Interviewer: The starting design is an antibody Fv against a bacterial acetyltransferase.

Target: MNEIKKDKDKFYIGENSANPIAEITFISTDDNKLIVNHTYVSDSLRGQGIAMKLVEKVIEYARAENKKIVPACSYVDKVMTNKDEYKDILE

Starting design: VH: EVQLVESGGGLVKPGGSLRLSCAASGFTFDDFTMHWVRQAPGKGLEWVSSIFGYTGKTYYADSVKGRFTISRDNSGNSLFLQMNSLRVEDTAVYYCARNSNFVSEDVLLGDVFNWGQGTLVTVSS VL: QSVLTQTPSASGTPGQRVTISCSGSRSNEGLSYFYWFQQFPGAAPQLLIYRNNERASGVPARFSGSKSDTSASLAISGLRSEDEAHYYCAAPDFLRMRIVFGGGTKVTVL

In silico complex, binder last:
């Protein structure tokens, strides 16, 4: 089982934050936004829904921190935009 | 096969207007952020504008804000750039580009960045 | 504001290693991932490197990219005459929501 870990500006899978086999990264702004700018899942993790699990971690984090998500990558834009369940946390 | 084909370039006088189009095929257009990037003759690449597929949010270089408008028609797989109040320094080849951190569950492409062939805009009296 | 600085030219003889640098300032802390584009005369740019160090499809392994802080490097090992082109770095600046291009480096094969 691949454990999702957190570093300051990402959630990731791998032995260390610098060389992940999957990650979702973000920038925390001074005005309570998370700019989600990168999603990556290596070929070795195909077919396990890892990309969406990483998005769910960012959603949990945004809600816990009372922050808004700015989709700045195409995957996060696709899965979150125009969905009623996310309108409370979308910028 | 991904294709991006620009059109609408031409000769225009300062203060005039042009509308550029980019016809896209070979991919799910709605999934991708689209860009206009220009290159003045003998010069480097300059980002002009971007538009997201789902949010529809638009972003502009300072040099074109208030004069240029990027738009897209997702049902028609088309990207547009409305250029008003044109200046001589807007003379360039304008490229349509797609960029994505798109992944499917089975394809984990980080960034792709595909370019069209470009369309020439000449602003001259 | 956000600027990526490239030296305007670099050269080498066939077989040599050429390294091109692309330097951002610390005011560009929104720069996360660098692209490299190759452009031949009269042609559109083509993606060479994405996500700092990943080669685009069909790009030979002698091209490699790296990133250190807000700076990026492209190395061409085993330089060949067909590598003579302009090379541009680029990065999204997510703090300012723009894409920044470097000024380009012309690589000449001697």
């Amino acid at each position: 089982m691949n454990e999702i870990k957190k570093d300051k500006d990402k959630f990731y899978i791998g032995e260390n934050s610098a060389n992940p086999i999957a990650e979702i990264t973000f920038i925390s702004t001074d005005d309570n936004k998370l700019i989600v700018n990168h999603t990556y899942v290596s070929d070795s993790l195909r077919g396990q829904g890892i990309a969406m699990k990483l998005v769910e971690k960012v959603i949990e984090y945004a809600r816990a921190e009372n922050k808004k998500i700015v989709p700045a990558c195409s995957y996060v834009d696709k899965v979150m935009t125009n969905k009623d369940e996310y309108k409370d946390i979308l910028e | 096969e991904v294709q991006l084909v620009e059109s609408g370039g031409g000769l225009v006088k300062p203060g005039g207007s042009l509308r550029l189009s980019c016809a896209a095929s070979g991919f799910t257009f709605d999934d991708f952020t689209m860009h206009w990037v220009r290159q003045a003759p003998g010069k480097g690449l300059e980002w002009v504008s971007s538009i997201f597929g789902y949010t529809g949010k638009t972003y502009y270089a300072d040099s074109v804000k208030g004069r240029f408008t990027i738009s897209r028609d997702n049902s028609g797989n088309s990207l547009f750039l409305q250029m008003n109040s044109l200046r001589v320094e807007d003379t360039a080849v304008y490229y349509c580009a797609r960029n994505s951190n798109f992944v499917s569950e089975d394809v984990l492409l980080g960034d792709v960045f595909n370019w069209g062939q470009g369309t020439l805009v000449t602003v001259s009296s | 504001q956000s600027v990526l600085t490239q030296t305007p030219s670099a050269s080498g003889t066939p077989g040599q290693r050429v390294t091109i640098s692309c330097s951002g300032s610390r005011s560009n802390e929104g720069l996360s991932y660098f692209y490299w584009f190759q452009q031949f005369p009269g042609a559109a740019p083509q993606l060479l490197i994405y996500r700092n160090n990943e080669r685009a499809s069909g790009v030979p392994a002698r091209f490699s990219g790296s990133k250190s802080d807000t700076s990026a490097s492209l190395a061409i090992s085993g330089l060949r005459s067909e590598d003579e082109a302009h090379y541009y770095c680029a990065a999204p600046d997510f703090l300012r929501m723009r894409i920044v291009f470097g000024g380009g480096t012309k690589v000449t094969v001697l």

How does it sit?

Designer: The structures and binding changes here all come from a computational model rather than from measurement. Binder residues carry HC or LC, for heavy or light chain, and all others are the target's. Numbering is sequential along each chain.

HC Tyr54 and HC Thr55, in CDR-H2, lie against the helix bearing Asp77, while HC Asp31 forms a salt bridge with Lys78. HC Phe52 meets Ala72, and CDR-H3 reaches Arg46. LC Tyr33 and LC Arg51 rest against His38.

Interviewer: Does LC F94Y reduce affinity for the target?

Designer: Yes, predicted affinity drops sharply. LC Phe94, in CDR-L3, rests against Asn37 and Ala72. Tyrosine adds only a hydroxyl, yet the variant cannot be placed reliably, so contacts offer no explanation.

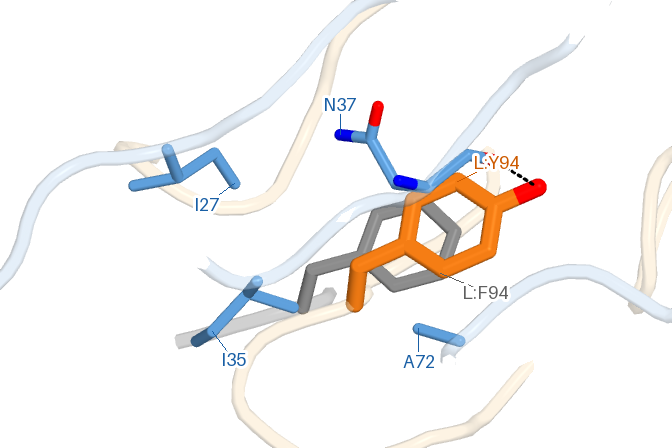
LC F94Y near target Ile27, Ile35, Asn37 and Ala72, with the old side chain gray, the new one orange and target residues blue. Dashes in these pictures mark polar contacts in a single prediction; the text counts only contacts that most of the models share.

Interviewer: Does the HC L108F variant lose affinity?

Designer: No, modelled affinity is roughly preserved. This CDR-H3 leucine only grazes Val41, Asp43 and Arg46, and phenylalanine finds no lasting partner. The binder shifts and loses the salt bridge to Lys78. The starting design remains the incumbent, our best so far.

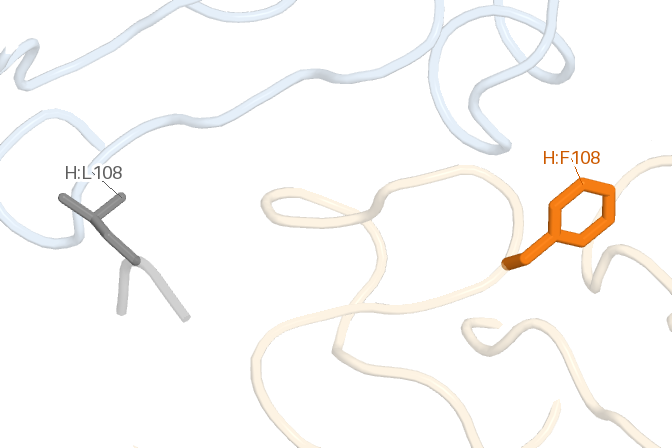
HC L108F, with the old binder superimposed on the new pose.

Interviewer: How does predicted affinity change with HC Y54R?

Designer: It falls steeply. The tyrosine lies across Asp77, Lys78 and Thr81. Arginine removes the ring and could put positive charge near Lys78, but without a dependable pose that explanation is conjecture.

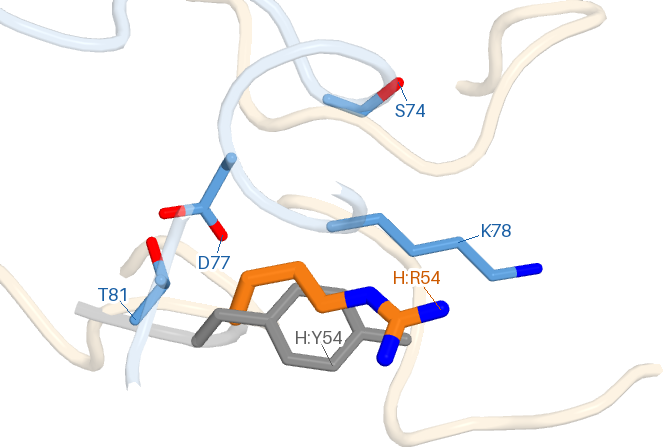
HC Y54R laid onto the earlier pose, beside target Ser74, Asp77, Lys78 and Thr81.

Interviewer: What do HC T55S and HC N101D together do to complex formation?

Designer: It is predicted to be strongly favoured, and this variant becomes the incumbent. HC Ser55 keeps the backbone hydrogen bond to Asp77, gives up threonine's contact with Thr81 and adds a side-chain bond to Asp77. In CDR-H3, HC Asn101 only skims the target, whereas HC Asp101 meets Cys73 and bonds to His38 through its own backbone. LC Arg51 also gains a salt bridge with Glu23 and a hydrogen bond to His38. This comparison alone cannot divide the credit.

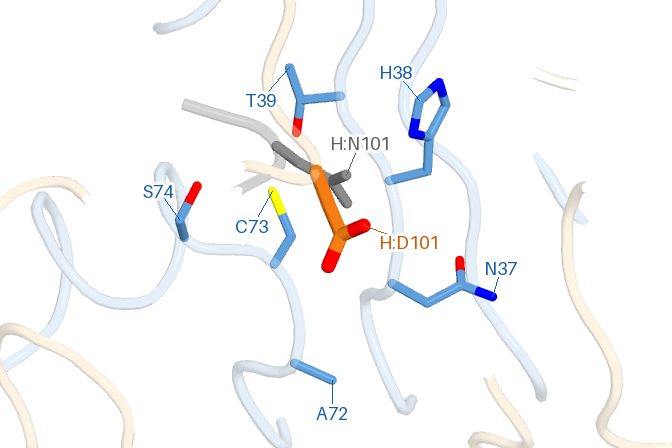
HC N101D among target Asn37, His38, Thr39, Ala72, Cys73 and Ser74.

Interviewer: Does the reversal HC D101N reduce affinity?

Designer: No, it leaves computed affinity about as it is. Asparagine retains the His38 and Cys73 contacts and hydrogen-bonds to the backbone of Asn37, Thr39 and Ala72. The charge seems dispensable, which points to HC T55S as the source of the earlier gain. The incumbent keeps HC Asp101.

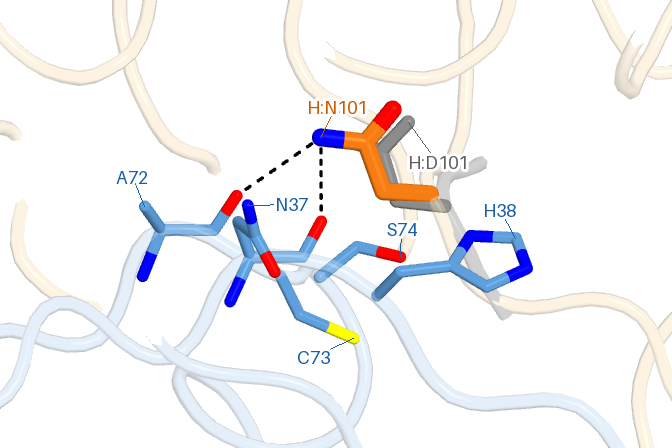
HC D101N beside target Asn37, His38, Ala72, Cys73 and Ser74.

Interviewer: Does the HC E105P variant lose affinity?

Designer: No, it gains predicted affinity and becomes the incumbent. The CDR-H3 glutamate leans on Arg46 and bonds to the backbone of Gly47. Proline instead nestles against Val41, Ser42, Asp43 and Arg46, and LC Leu95 now reaches Ile27. The compact ring probably fits this target loop and may also stiffen CDR-H3.

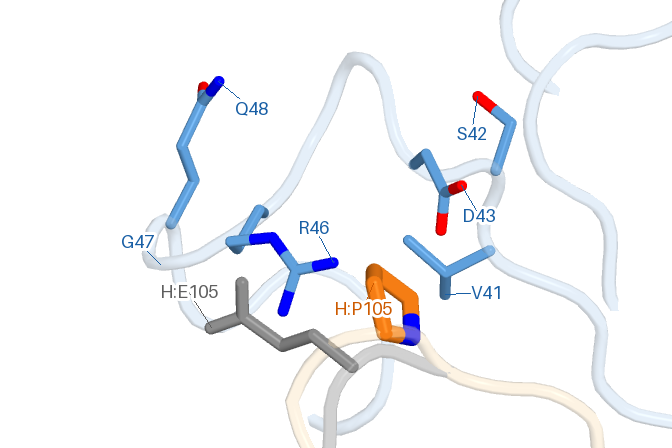
HC E105P with target Val41, Ser42, Asp43, Arg46 and Gly47.

Interviewer: Describe the change in predicted affinity from LC L95I.

Designer: It holds about steady. Both isomers touch Ile27 from CDR-L3, suggesting that this hydrophobic contact tolerates either branching pattern. Leucine stays.

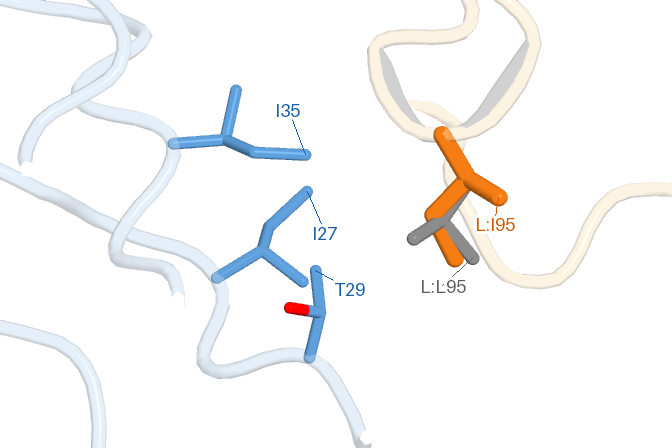
LC L95I near target Ile27, Thr29 and Ile35.

Interviewer: Predict the effect of HC S55T on complex formation.

Designer: It is predicted to be strongly disfavoured. Both residues bond to Asp77 through their backbone, but threonine's extra methyl group comes with renewed contact to Thr81. I infer that the added bulk sits awkwardly there, so an extra contact need not help. This reversal isolates the value of serine, which stays.

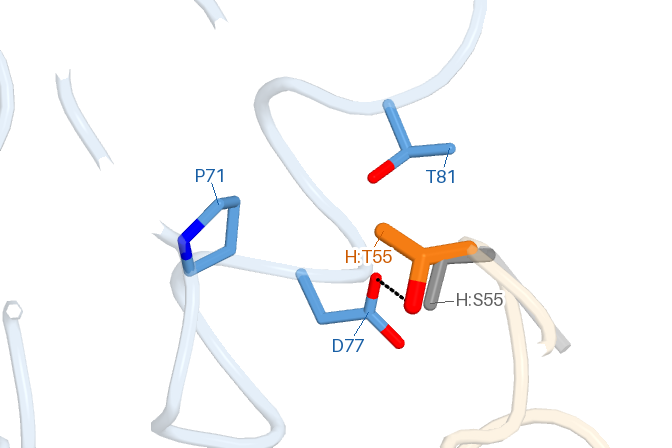
HC S55T beside target Pro71, Asp77 and Thr81.

Interviewer: Does HC Y54L reduce affinity?

Designer: Yes, greatly, in the model. Leucine preserves the backbone hydrogen bond to Asp77 and still touches Lys78 and Thr81, but no longer lies against Asp77. A branched aliphatic group apparently cannot cover this surface as the flat ring does.

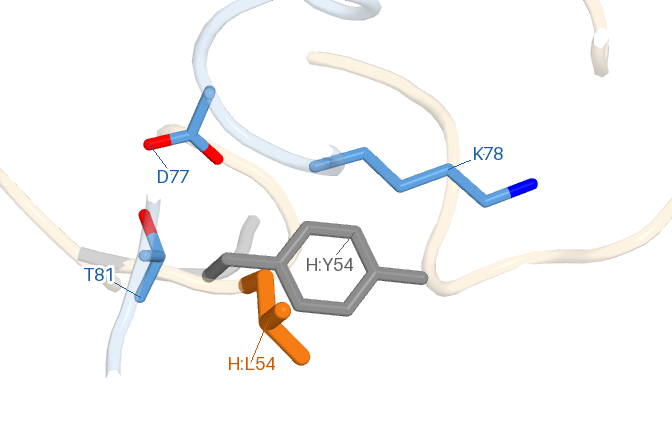
HC Y54L against target Asp77, Lys78 and Thr81.

Interviewer: Does the HC Y54N variant lose affinity?

Designer: Yes, predicted affinity is lost, though less than with leucine. Asparagine keeps the Asp77 and Thr81 contacts but trades packing against Lys78 for a hydrogen bond to its backbone. LC Leu95 also leaves Ile27. Each smaller residue reproduces only part of tyrosine's footprint, which may be why neither matches it.

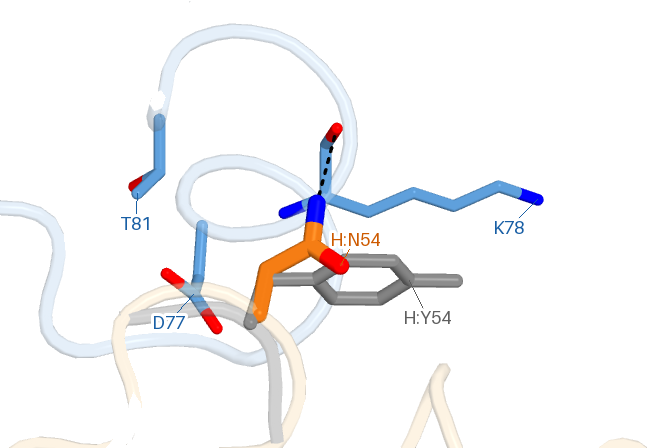
HC Y54N against target Asp77, Lys78 and Thr81.

Interviewer: What happens to predicted affinity with HC D31E plus HC F102Y?

Designer: It falls a long way. HC Asp31, in CDR-H1, pairs with Lys78 and bonds through its backbone to Ser74, while the longer glutamate holds nothing consistently. HC Phe102, in CDR-H3, sits among Thr39, Ala51 and Tyr75, but tyrosine instead rests against Arg46 and hydrogen-bonds to it. HC Phe52 loses contact with Asp77 too. Either substitution could be responsible, and neither is kept.

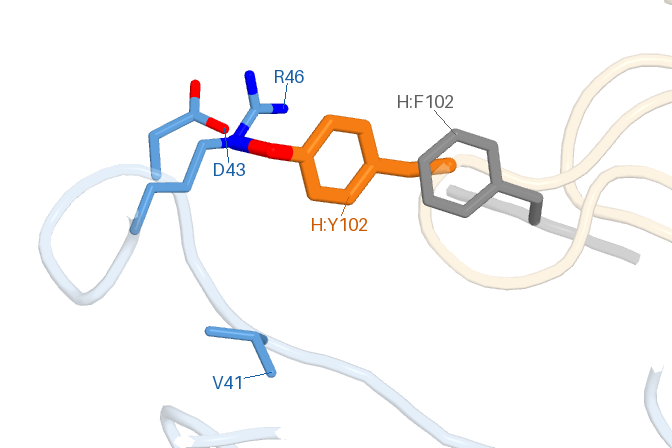
HC F102Y near target Val41, Asp43 and Arg46, with the old binder superimposed on the new pose.

Interviewer: How should HC P105M affect complex formation?

Designer: It is expected to be disfavoured. Proline's snug fit gives way to glancing contact with Arg46, Gly47 and Gly49. HC Thr33 gains a hydrogen bond to Ser74, but LC Leu95 loses Ile27. Like glutamate, methionine may be too long and flexible for this spot.

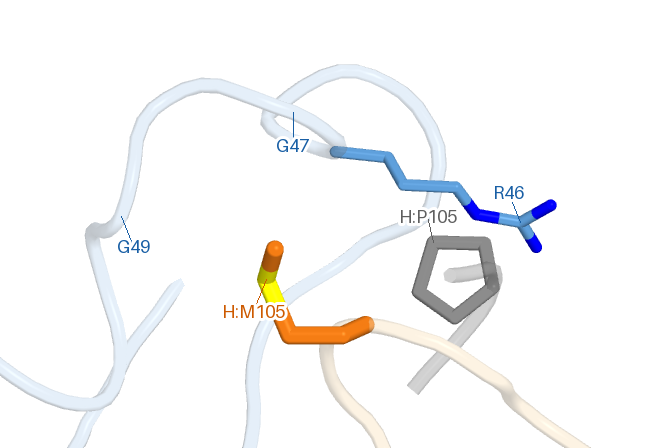
HC P105M near target Arg46, Gly47 and Gly49, with the old binder superimposed on the new pose.

Interviewer: Does LC I99V reduce affinity?

Designer: Yes, it lowers computed affinity. Neither side chain at this CDR-L3 position stays in touch with the target, so the contacts do not explain the loss.

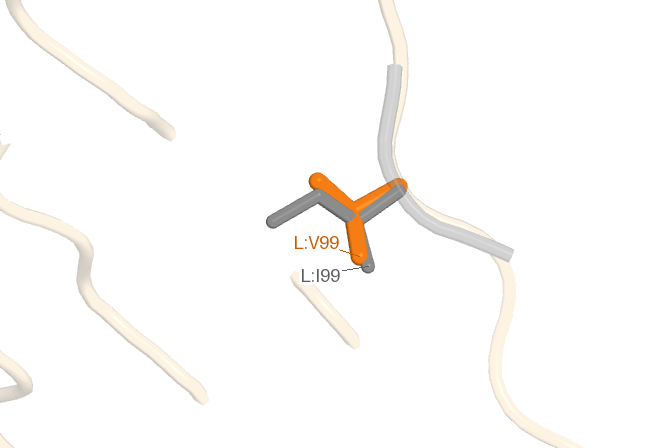
LC I99V, with no target residue near enough to draw.

Interviewer: Does the variant combining HC S100N and HC D106L lose affinity?

Designer: Yes, the predicted loss is large. HC Ser100 holds Ser74 through backbone hydrogen bonds, while asparagine merely brushes it. HC Asp106 lies against Arg46 and bonds to the backbone of Gly47, and leucine sustains neither contact. HC Asp101 picks up Ser74, apparently without compensating. Both CDR-H3 sites are disturbed, so I cannot apportion the loss.

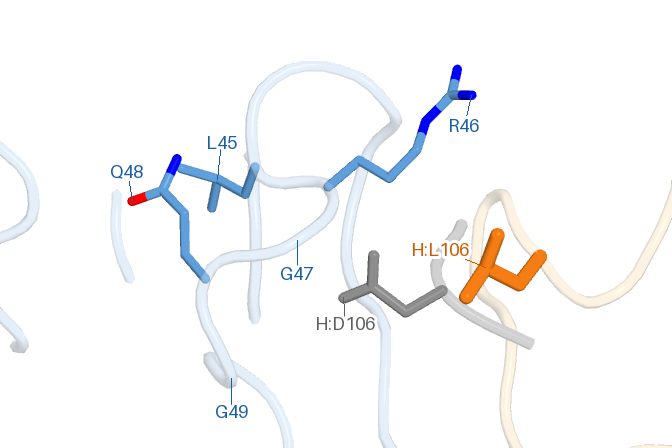
HC D106L beside target Leu45 through Gly49.

Interviewer: Describe the change in predicted affinity from HC D106T.

Designer: It falls. Threonine stays against Arg46 but lacks the bond to Gly47, and LC Leu95 parts from Ile27. Aspartate's carboxylate probably suits this loop because it can accept a backbone hydrogen bond beside a positively charged arginine.

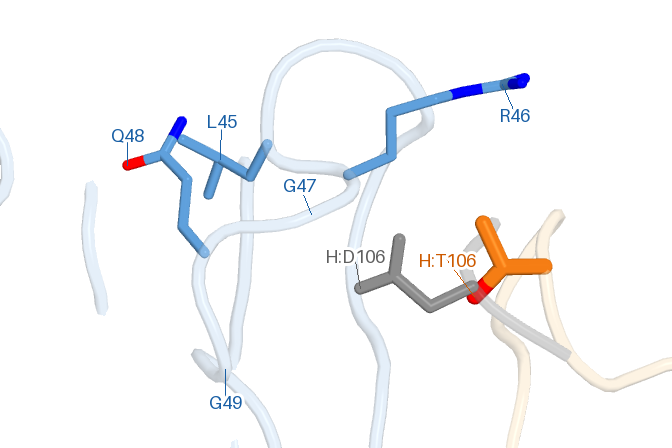
HC D106T beside target Leu45 through Gly49.

Interviewer: What is the prediction for complex formation with HC D106F?

Designer: It is predicted to be heavily disfavoured. Phenylalanine loses the Gly47 bond and scarcely reaches Arg46. HC Thr33 gains a bond to Ser74, while LC Leu95 again loses Ile27. A bulky nonpolar ring seems to suit this loop even less than threonine.

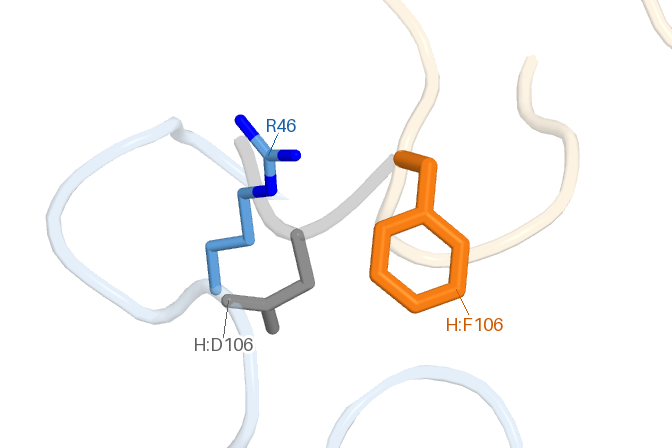
HC D106F near target Arg46, with the old binder superimposed on the new pose.

Interviewer: Does LC F94Y reduce affinity when made on the present incumbent?

Designer: No, predicted affinity is about unchanged, and phenylalanine stays. Tyrosine keeps the Asn37 and Ala72 contacts and adds a hydrogen bond to the backbone of Asn37. The same substitution is very costly in the starting design, so perhaps a better-anchored interface accommodates the hydroxyl more readily.

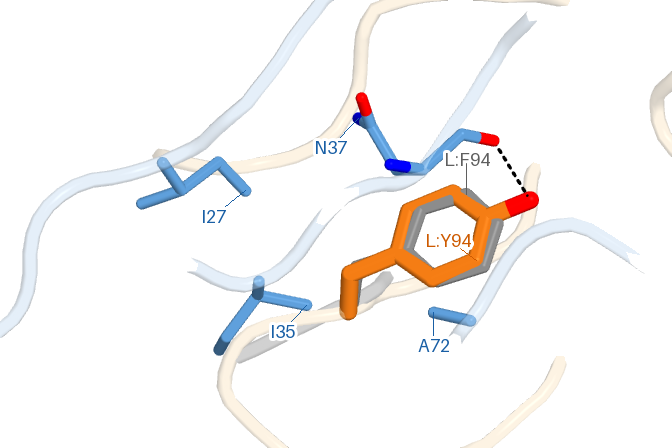
LC F94Y near target Ile27, Ile35, Asn37 and Ala72.

Interviewer: Which design is best overall?

Designer: The one carrying HC T55S, HC N101D and HC E105P. It is predicted to bind far better than the start, with a confidently modelled interface.

Its sequence: VH: EVQLVESGGGLVKPGGSLRLSCAASGFTFDDFTMHWVRQAPGKGLEWVSSIFGYSGKTYYADSVKGRFTISRDNSGNSLFLQMNSLRVEDTAVYYCARNSDFVSPDVLLGDVFNWGQGTLVTVSS VL: QSVLTQTPSASGTPGQRVTISCSGSRSNEGLSYFYWFQQFPGAAPQLLIYRNNERASGVPARFSGSKSDTSASLAISGLRSEDEAHYYCAAPDFLRMRIVFGGGTKVTVL

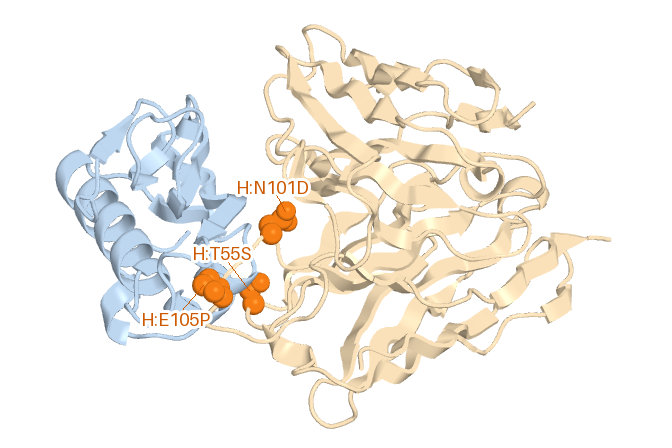
The whole final complex, with the target pale blue, the binder pale orange and the side chains changed from the start as orange spheres.

Interviewer: What does this target want from a binder?

Designer: Around Asp77 and Lys78, the predictions favour tyrosine's broad ring at HC 54 and a small serine at HC 55, with HC Asp31 supplying a salt bridge. Along the Arg46 loop, they favour compact proline at HC 105 and aspartate at HC 106.

Between these sites, the CDR-H3 backbone pairs with that of Ser74, Thr39 and Val41, while HC Phe102 lies against Ala51 and Tyr75. HC 101 accepts aspartate or asparagine. LC Tyr33 and LC Arg51 engage Glu23 and His38, an aromatic at LC 94 covers Asn37 and Ala72, and either leucine or isoleucine at LC 95 meets Ile27.

The predictions argue against threonine at HC 55, losing the ring at HC 54, long flexible side chains at HC 105, threonine or phenylalanine at HC 106, and valine at LC 99. The paired substitutions at HC 31 and 102, and at HC 100 and 106, are also best avoided. Even a conservative substitution needs judging in the design that will carry it.